Shaping a minibinder against a Nematocida bZIP domain-containing protein

The chemical problem at this site is to cover a largely helical surface of leucine, isoleucine and phenylalanine side chains while accommodating the charged and polar groups among them. The binder is an 81-residue, three-helix protein, and the target is a bZIP domain-containing protein from Nematocida. All structures here are computed, and every effect on binding is a judgment drawn from the modelled interface, with nothing measured.

Target sequence: MKQYRRTRRIHQDEDRDHLSAVEQEEIPSSTEHERLEKEKEESKEACAIAQAILSIKTIETEIDRKEKNRIAAKKSREKKLQYIESLEAHLYQEKSKNQHLHQKIGVLYNVLEKLLLETEAGIVEKRPGTAQIANIFVNCDQYIALPPRHKNIIGNLKYFLFTSKNLDI

Starting binder: SLMALLNQVRDLVEDSHDEGIISDETFDKLDEMLDEREDILDEIAENGSSMSKETIRDNLQNIAYFLIYVTLYLAIMEQLQ

A model of the two together, with the target as the first chain:
């Protein structure tokens, strides 16, 4: 009991000059009454202090719990936002790649359509730059997934071209 | 044989037209171009002994390139649907 509220002094019983065989049961009731009331008051005060301490600890626990919940909620929102931003960036990148590929295919399609709508393939090969474009289309299976039927036909035509170049004259 | 491959490409052109992949105008043009190449193959088969081997080889190679172009064109058109 090292710390006590300051300034409290409990008086010992005041001196009694003379109370001989006065039965102790008849100790002046004013003195015993004052001591009992003092003890009750001190007990009520100690209970009030204990209750206040308990209330403070309850409040501190509640504050800590609310702060923990607030931090966790903030982290959850931040993770969700980061994930959404990552998805949006990936979607934008994939859309840009898709648009670029569509533009490239569109250009190649227009060139191929022009080559096909001219009357002869031999004329096409004699024009400046046309043979380079034709070679790109012959090798386009590296860039475009061909349907099986088309792939088979082109494979057989490439084999025919390879064997015809090896003919001895 | 290159005639067999030409017929396979012709079947592919016809099927692509029936499926709506190419227009009537494009079909008519490709059909005409195929007929022209078929006539060249028929002439080589009939009169090839009187043609130089280099002329025959050049015609066959040009027809093979044409058939590749048509087949690739149809593959691209199918993917753009």
């Amino acid at each position: 009991m090292k710390q006590y509220r300051r300034t409290r002094r409990i008086h010992q019983d005041e001196d009694r000059d003379h109370l001989s065989a006065v039965e102790q049961e008849e100790i002046p009731s004013s003195t015993e009454h004052e001591r009992l009331e003092k003890e009750k008051e001190e007990s009520k005060e100690a209970c009030a202090i204990a209750q206040a301490i308990l209330s403070i600890k309850t409040i501190e626990t509640e504050i800590d719990r609310k702060e923990k919940n607030r931090i966790a909620a903030k982290k959850s929102r931040e993770k969700k936002l980061q994930y959404i931003e990552s998805l949006e960036a990936h979607l934008y990148q994939e859309k840009s790649k898709n648009q670029h590929l569509h533009q490239k295919i569109g250009v190649l399609y227009n060139v191929l359509e022009k080559l096909l709508l001219e009357t002869e393939a031999g004329i096409v090969e004699k024009r400046p730059g046309t043979a380079q474009i034709a070679n790109i289309f012959v090798n386009c299976d590296q860039y475009i997934a061909l349907p099986p039927r088309h792939k088979n036909i082109i494979g057989n035509l490439k084999y025919f071209l390879f064997t015809s170049k090896n003919l001895d004259i | 044989s290159l005639m067999a491959l030409l017929n396979q490409v012709r079947d592919l052109v016809e099927d692509s037209h029936d499926e709506g992949i190419i227009s009537d105008e494009t079909f008519d043009k490709l059909d005409e171009m195929l007929d022209e190449r078929e006539d060249i193959l028929d002439e080589i088969a009939e009169n090839g002994s009187s043609m130089s081997k280099e002329t025959i080889r050049d015609n066959l190679q040009n027809i093979a390139y044409f058939l590749i172009y048509v087949t690739l064109y149809l593959a691209i058109m199918e993917q753009l649907q």

The binder's third helix supplies most of the contacts, flanked by helices 1 and 2. Below, residues numbered above 100 belong to the target and the rest to the binder. Each design is made from, and compared with, the parent sequence, meaning the best one so far.

Design 1. Thr26→Ile changes a helix 2 residue that has no steady contact with the target. Between parent and variant, neither is predicted to be the better binder. Isoleucine finds no lasting partner either, so its extra hydrophobic surface apparently goes unused in this setting. The mutation is not kept.

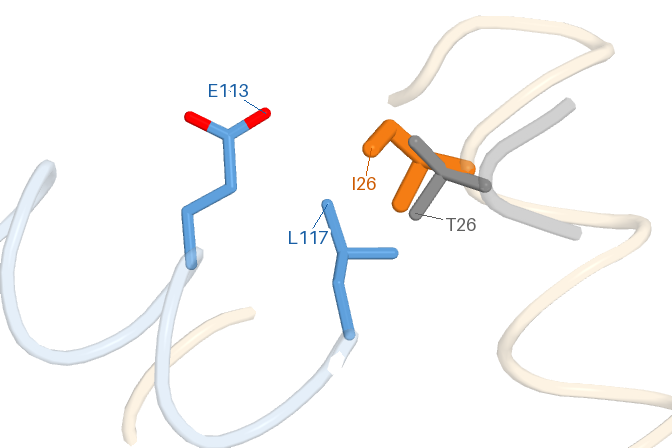
Thr26→Ile near target Glu113 and Leu117, with the old side chain gray, the new one orange and target residues blue. Each close-up shows one of several predicted models, with close polar atoms joined by dashes; the discussion ignores those that don't recur across predictions.

Design 2. Val9→Trp, Lys29→Leu and Arg37→Tyr come together. Val9, on helix 1, grazes Ile153; on helix 2, Lys29 lies against Leu117 and Arg37 hydrogen-bonds to the Thr119 backbone. This sequence is predicted to bind more loosely and is dropped. The binder shifts, and none of the new side chains holds a steady contact. Added hydrophobicity probably earns nothing without a surface to bury it against, though no single mutation can be blamed.

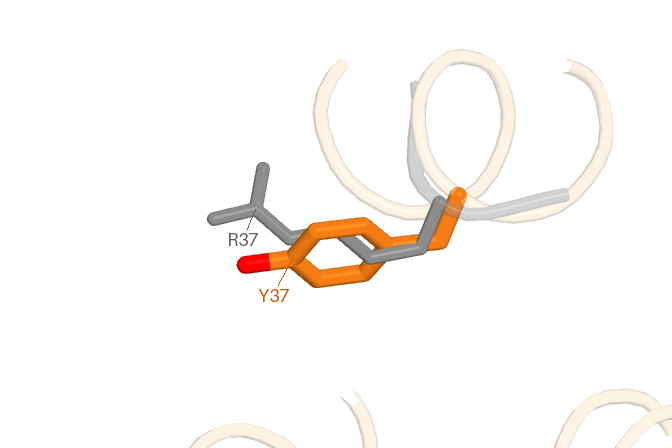
Arg37→Tyr, with the old binder laid onto the new pose and no target residue close enough to draw.

Design 3. Leu5→Tyr, Met33→Asp and Met77→Trp alter one residue per helix. Leu5 touches Asn156 and Leu157, Met33 touches Leu116 and Leu117, and Met77 touches Tyr109. The variant likely ranks alongside the parent, which stays. The pose shifts; Tyr5 keeps the leucine's partners, while Asp33 and Trp77 disengage. The methionine contacts therefore seem dispensable here.

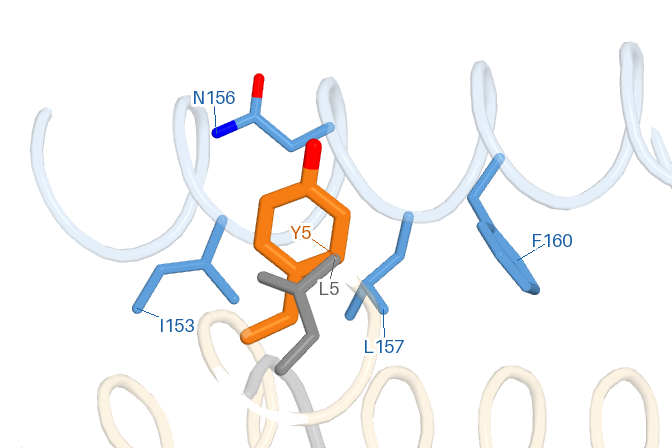
Leu5→Tyr with target Ile153, Asn156, Leu157 and Phe160.

Design 4. Tyr73→Phe removes the hydroxyl from a helix 3 ring resting on Leu112, Glu113 and Leu116. Predicted binding is essentially unchanged, and the parent stays. Phenylalanine keeps the leucines and lets go of Glu113, suggesting that the ring does the useful work.

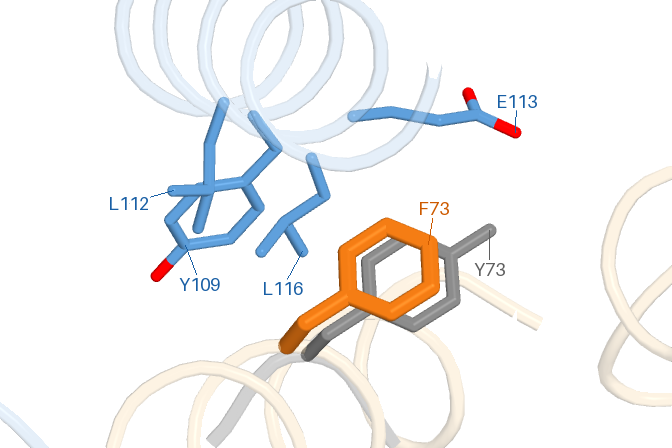
Tyr73→Phe with target Tyr109, Leu112, Glu113 and Leu116.

Design 5. Thr71→Tyr enlarges a helix 3 residue nestled against His150, Ile153 and Ile154. The variant shows greatly reduced predicted binding and is discarded. The complex cannot be placed with confidence, so there are no new contacts to interpret. Most likely a space that fits threonine cannot take an aromatic ring.

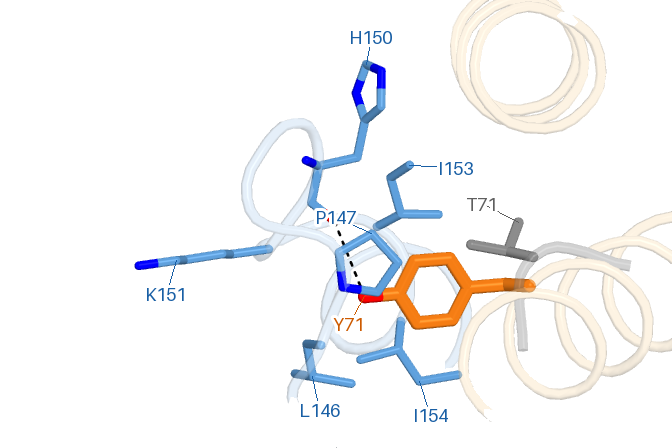
Thr71→Tyr with target residues including His150, Ile153 and Ile154.

Design 6. Thr71→Val revisits that position, along with Asp15→Glu and Glu78→Met. Asp15, on helix 1, forms a salt bridge with Arg149, and Glu78, on helix 3, only brushes Pro147 and His150. Neither variant nor parent comes out as the stronger predicted binder, so the parent stays. Glu15 preserves the bridge, Met78 settles on Pro147, and Val71 retains His150 and Ile154. Valine is nearly the shape of threonine, so size seems to matter more at 71 than the hydroxyl.

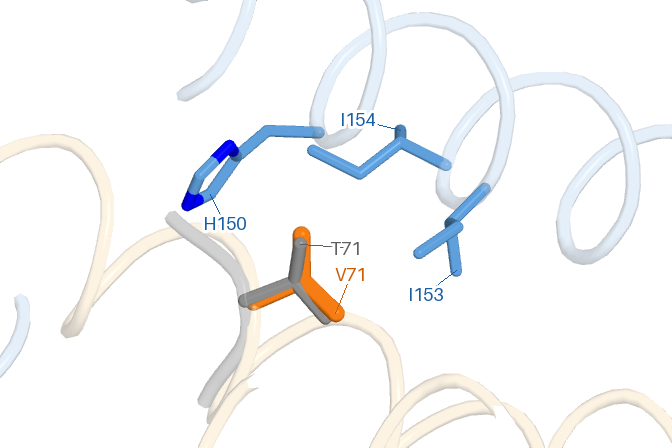
Thr71→Val with target His150, Ile153 and Ile154.

Design 7. Lys29→His shortens the side chain that lies against Leu117. The sequence is expected to bind about as tightly as the parent and is not adopted. His29 makes no steady contact, while elsewhere Asp58 pairs with Arg127 and the Arg37 hydrogen bond lapses. Either the lysine contributes little or the changes offset each other.

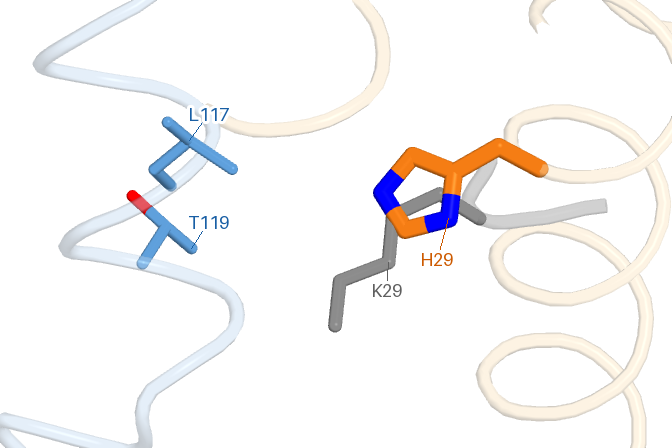
Lys29→His with target Leu117 and Thr119.

Design 8. Met33→Ala, Tyr69→Pro and Leu72→Ile are combined. Met33 covers Leu116 and Leu117; on helix 3, Tyr69 touches Ala134, and Leu72 sits among Phe137, Cys140, Leu146 and Ile154. The variant likely ranks level with the parent, which stays. Ala33 loses contact, Pro69 still meets Ala134, and Ile72 keeps Phe137 and Ile154. Proline normally strains a helix, and the contacts do not explain why it is tolerated.

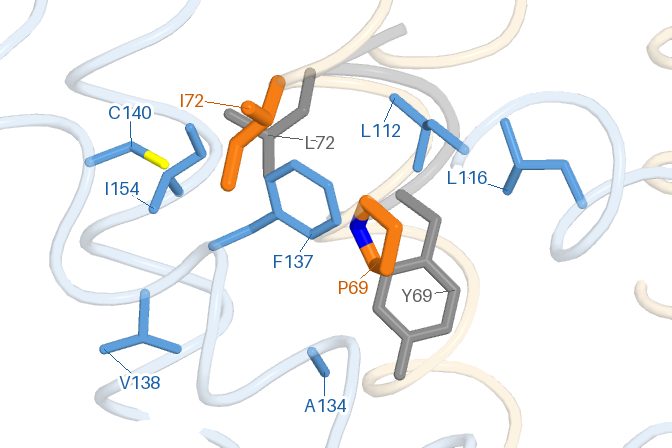
Leu72→Ile and Tyr69→Pro with target residues including Ala134, Phe137, Cys140 and Ile154.

Design 9. Leu72→Lys puts a charge where leucine meets Phe137, Cys140, Leu146 and Ile154. Computed binding is about the same, and the parent stays. The lysine's hydrocarbon stem lies on Phe137 and Ile154 while its amine forms a salt bridge with Asp141, perhaps compensating for lost packing.

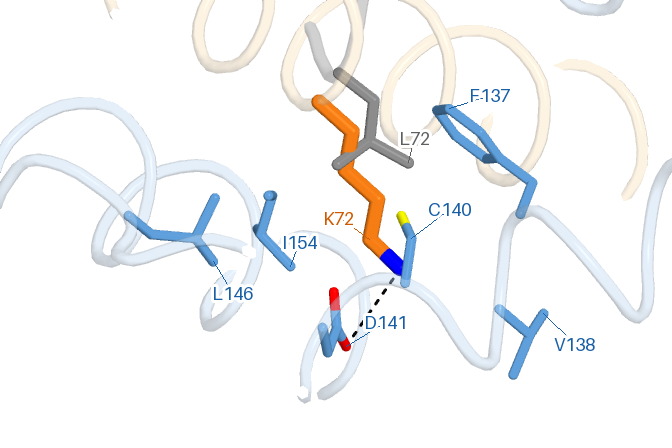
Leu72→Lys with target residues including Phe137, Asp141 and Ile154.

Design 10. Arg37→Lys, Leu72→Met and Ile76→Lys change the residue bonded to the Thr119 backbone, the leucine beside Phe137, and a helix 3 isoleucine touching Tyr109 and Ile144. The variant shows no clear change in predicted binding and is set aside. In a shifted pose, Lys37 only skims Ile123, Met72 keeps most of the leucine's partners, and Lys76 keeps Tyr109. The Arg37 hydrogen bond, repeatedly lost without penalty, looks inessential.

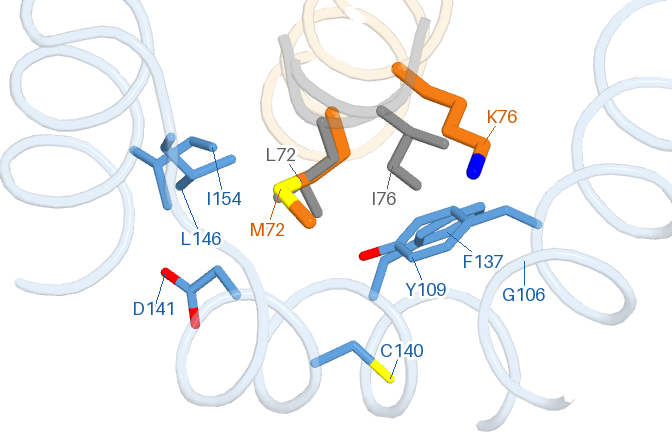
Leu72→Met and Ile76→Lys with target residues including Tyr109, Phe137, Leu146 and Ile154.

Design 11. Leu72→Ser places a small polar residue where leucine contacts Phe137, Cys140, Leu146 and Ile154. Of the two sequences, the variant is the better predicted binder, and it becomes the parent. Ser72 hydrogen-bonds to the Phe137 backbone and still touches Phe137 and Cys140. Elsewhere Thr26 bonds to Glu113, Tyr69 reaches Thr119, and Gln79 meets Ile144. A short hydroxyl-bearing side chain probably lets the helix seat more snugly while satisfying a backbone group, which leucine, isoleucine, lysine and methionine do not do here.

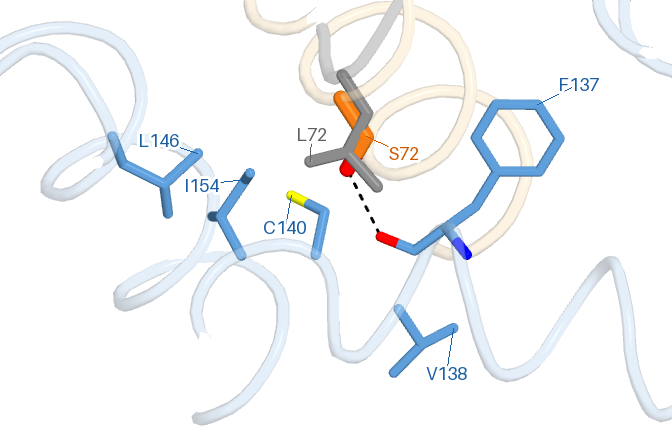
Leu72→Ser with target residues including Phe137, Cys140, Leu146 and Ile154.

Design 12. Tyr73→Arg, Leu74→Ala and Glu78→Val all fall on helix 3. Tyr73 now rests on Glu113 and Leu116, Leu74 grazes His150, and Glu78 grazes Pro147 and His150. This sequence is predicted to bind more loosely, so the Ser72 parent stays. Arg73 hardly reaches Glu113, forms no salt bridge and abandons Leu116; Ala74 still grazes His150, and Val78 meets Pro147. Losing the ring is the plausible cost, though it is not tested alone.

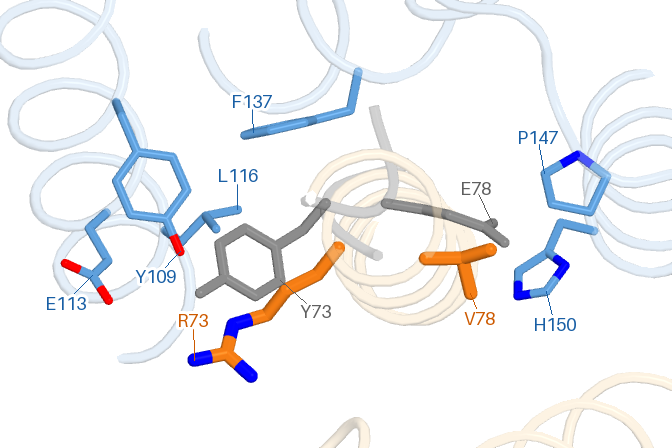
Tyr73→Arg and Glu78→Val with target residues including Glu113, Leu116, Pro147 and His150.

Design 13. Ala75→Leu enlarges a helix 3 residue facing His150. The variant likely ranks far below the parent and is discarded. Leu75 adds contacts with Leu146 and Pro147, but the Ser72 hydrogen bond disappears. The larger side chain probably props the helix away from its best seat, at a cost the extra packing cannot repay.

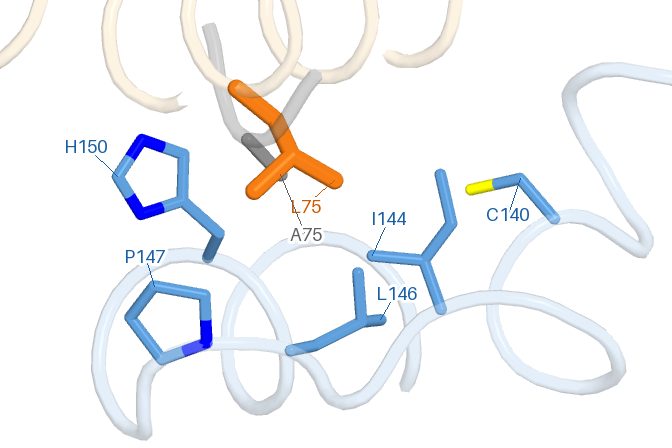
Ala75→Leu with target residues including Leu146, Pro147 and His150.

Design 14. Asp15→Glu, Tyr69→Leu and Ser72→Met are combined. Asp15 pairs with Arg149, Tyr69 spans Thr119, Ala134 and Phe137, and Ser72 bonds to the Phe137 backbone. The variant shows poorer predicted binding and is dropped. The salt bridge survives, but Leu69 disengages, Met72 trades the hydrogen bond for contact with Ile154, and both Tyr65 and Ile68 leave Val138. Giving up serine could account for the decline, with Leu69 possibly contributing.

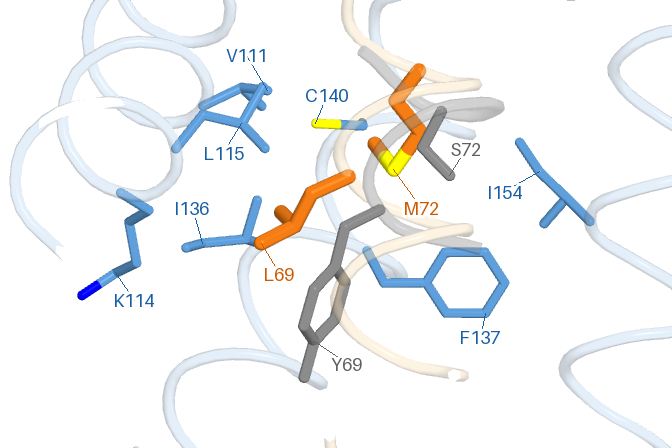
Tyr69→Leu and Ser72→Met with target residues including Phe137, Cys140 and Ile154.

Design 15. Leu5→Phe, Ile68→Lys and Ile76→Thr replace three aliphatic residues. Leu5 touches Asn156 and Leu157; Ile68, in the middle of helix 3, touches Val138 and Leu157; and Ile76 now touches Leu112 and Phe137. Predicted binding is sharply reduced, and the parent stays. Phe5 keeps its partners, Thr76 contacts Tyr109 instead, and Lys68 lies among Val138, Ile154, Leu157 and Lys158. A positive charge in hydrophobic surroundings beside another lysine is the chief suspect, although Thr76 may share the blame.

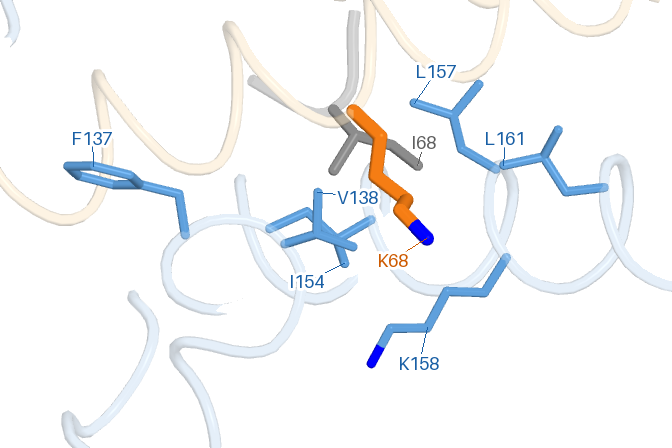
Ile68→Lys with target residues including Val138, Ile154, Leu157 and Lys158.

Design 16. Ile44→Val, Ser72→Ile and Ala75→Ser alter a helix 2 residue with no steady target contact, the serine bonded to Phe137, and the alanine facing His150. Of the two, the parent is the better predicted binder and stays. Val44 remains uninvolved, Ser75 keeps His150, and Ile72 gains Ile154 but cannot make the hydrogen bond. This again fits a preference for serine at 72, without clearing Ser75.

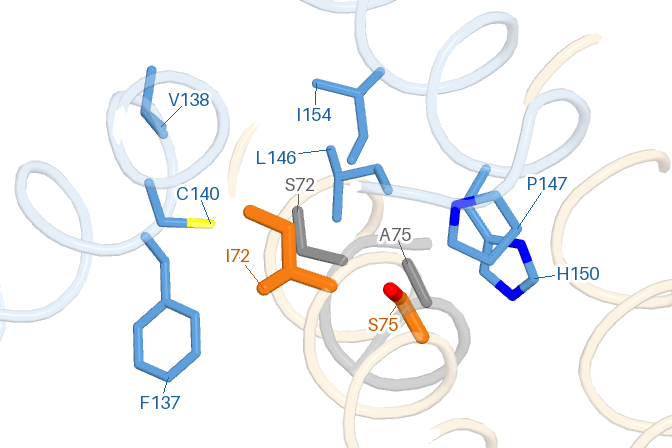
Ser72→Ile and Ala75→Ser with target residues including Phe137, Cys140, His150 and Ile154.

Design 17. Thr26→Ile, Tyr69→Arg and Tyr73→Phe come together. Thr26 hydrogen-bonds to Glu113, Tyr69 spans Thr119, Ala134 and Phe137, and Tyr73 rests on Glu113 and Leu116. This sequence is predicted to bind more tightly and becomes the parent. Arg69 forms a salt bridge with Glu120 and lies along Ile123, Ala134 and Phe137. Phe73 adds Leu112 and Phe137, Ile26 meets Glu113 and Leu117, and Ser23 now hydrogen-bonds to Glu113. The binder's Glu36 also no longer sits close to the like-charged Glu120. Arg69 is an appealing explanation, since the other mutations were each neutral in the starting sequence, but they may behave differently with Ser72 present, so the credit belongs to the set.

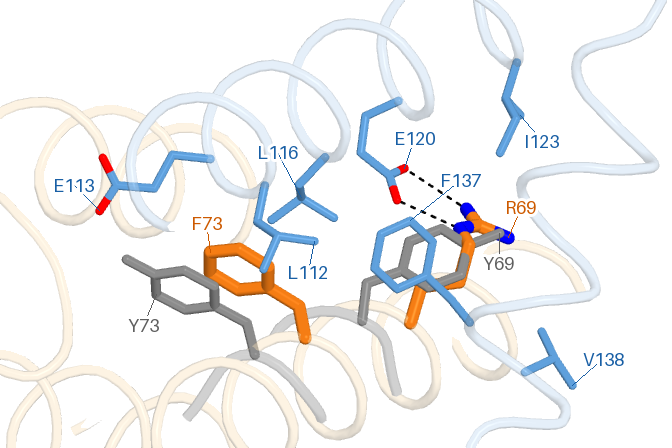
Tyr69→Arg and Tyr73→Phe with target residues including Leu112, Leu116, Glu120, Ile123 and Phe137.

The best design overall carries Thr26→Ile, Tyr69→Arg, Leu72→Ser and Tyr73→Phe. It is predicted to bind far better than the starting sequence, with a confidently modelled interface.

Final binder: SLMALLNQVRDLVEDSHDEGIISDEIFDKLDEMLDEREDILDEIAENGSSMSKETIRDNLQNIAYFLIRVTSFLAIMEQLQ

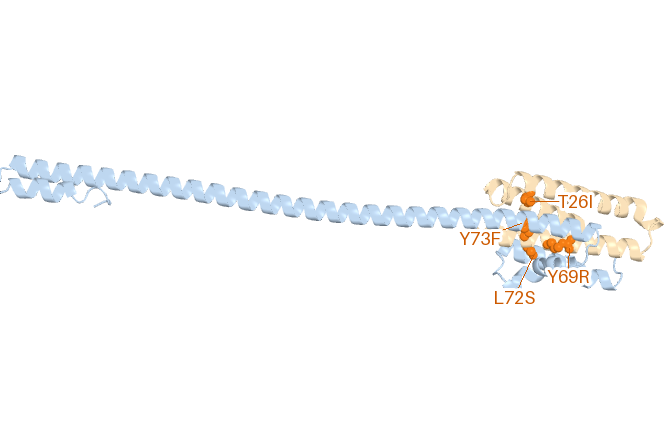
The final complex, with the target pale blue, the binder pale orange and the side chains that differ from the start as orange spheres.

For this target, the predictions favor a closely seated third helix. They favor small residues facing His150, threonine or valine at 71 and alanine at 75, and serine at 72 to hydrogen-bond with the Phe137 backbone. Around these, the best design has hydrophobic side chains at 68, against Val138, Ile154 and Leu157, and at 76, against Leu112 and Phe137, with an aromatic ring at 73 over Leu112 and Leu116. Arginine at 69 complements Glu120 and isoleucine at 26 covers Leu117, though their support comes only in combination with Phe73. An acid at 15 consistently pairs with Arg149, and Leu2, Leu60 and Ala64 cover Phe160, although these last positions are never varied.

The predictions argue most clearly against bulk at 71 or 75, and more tentatively against a charge at 68 or losing the ring at 73. Where the helix runs close to the target, they favor a short side chain that fits over a larger one that touches more.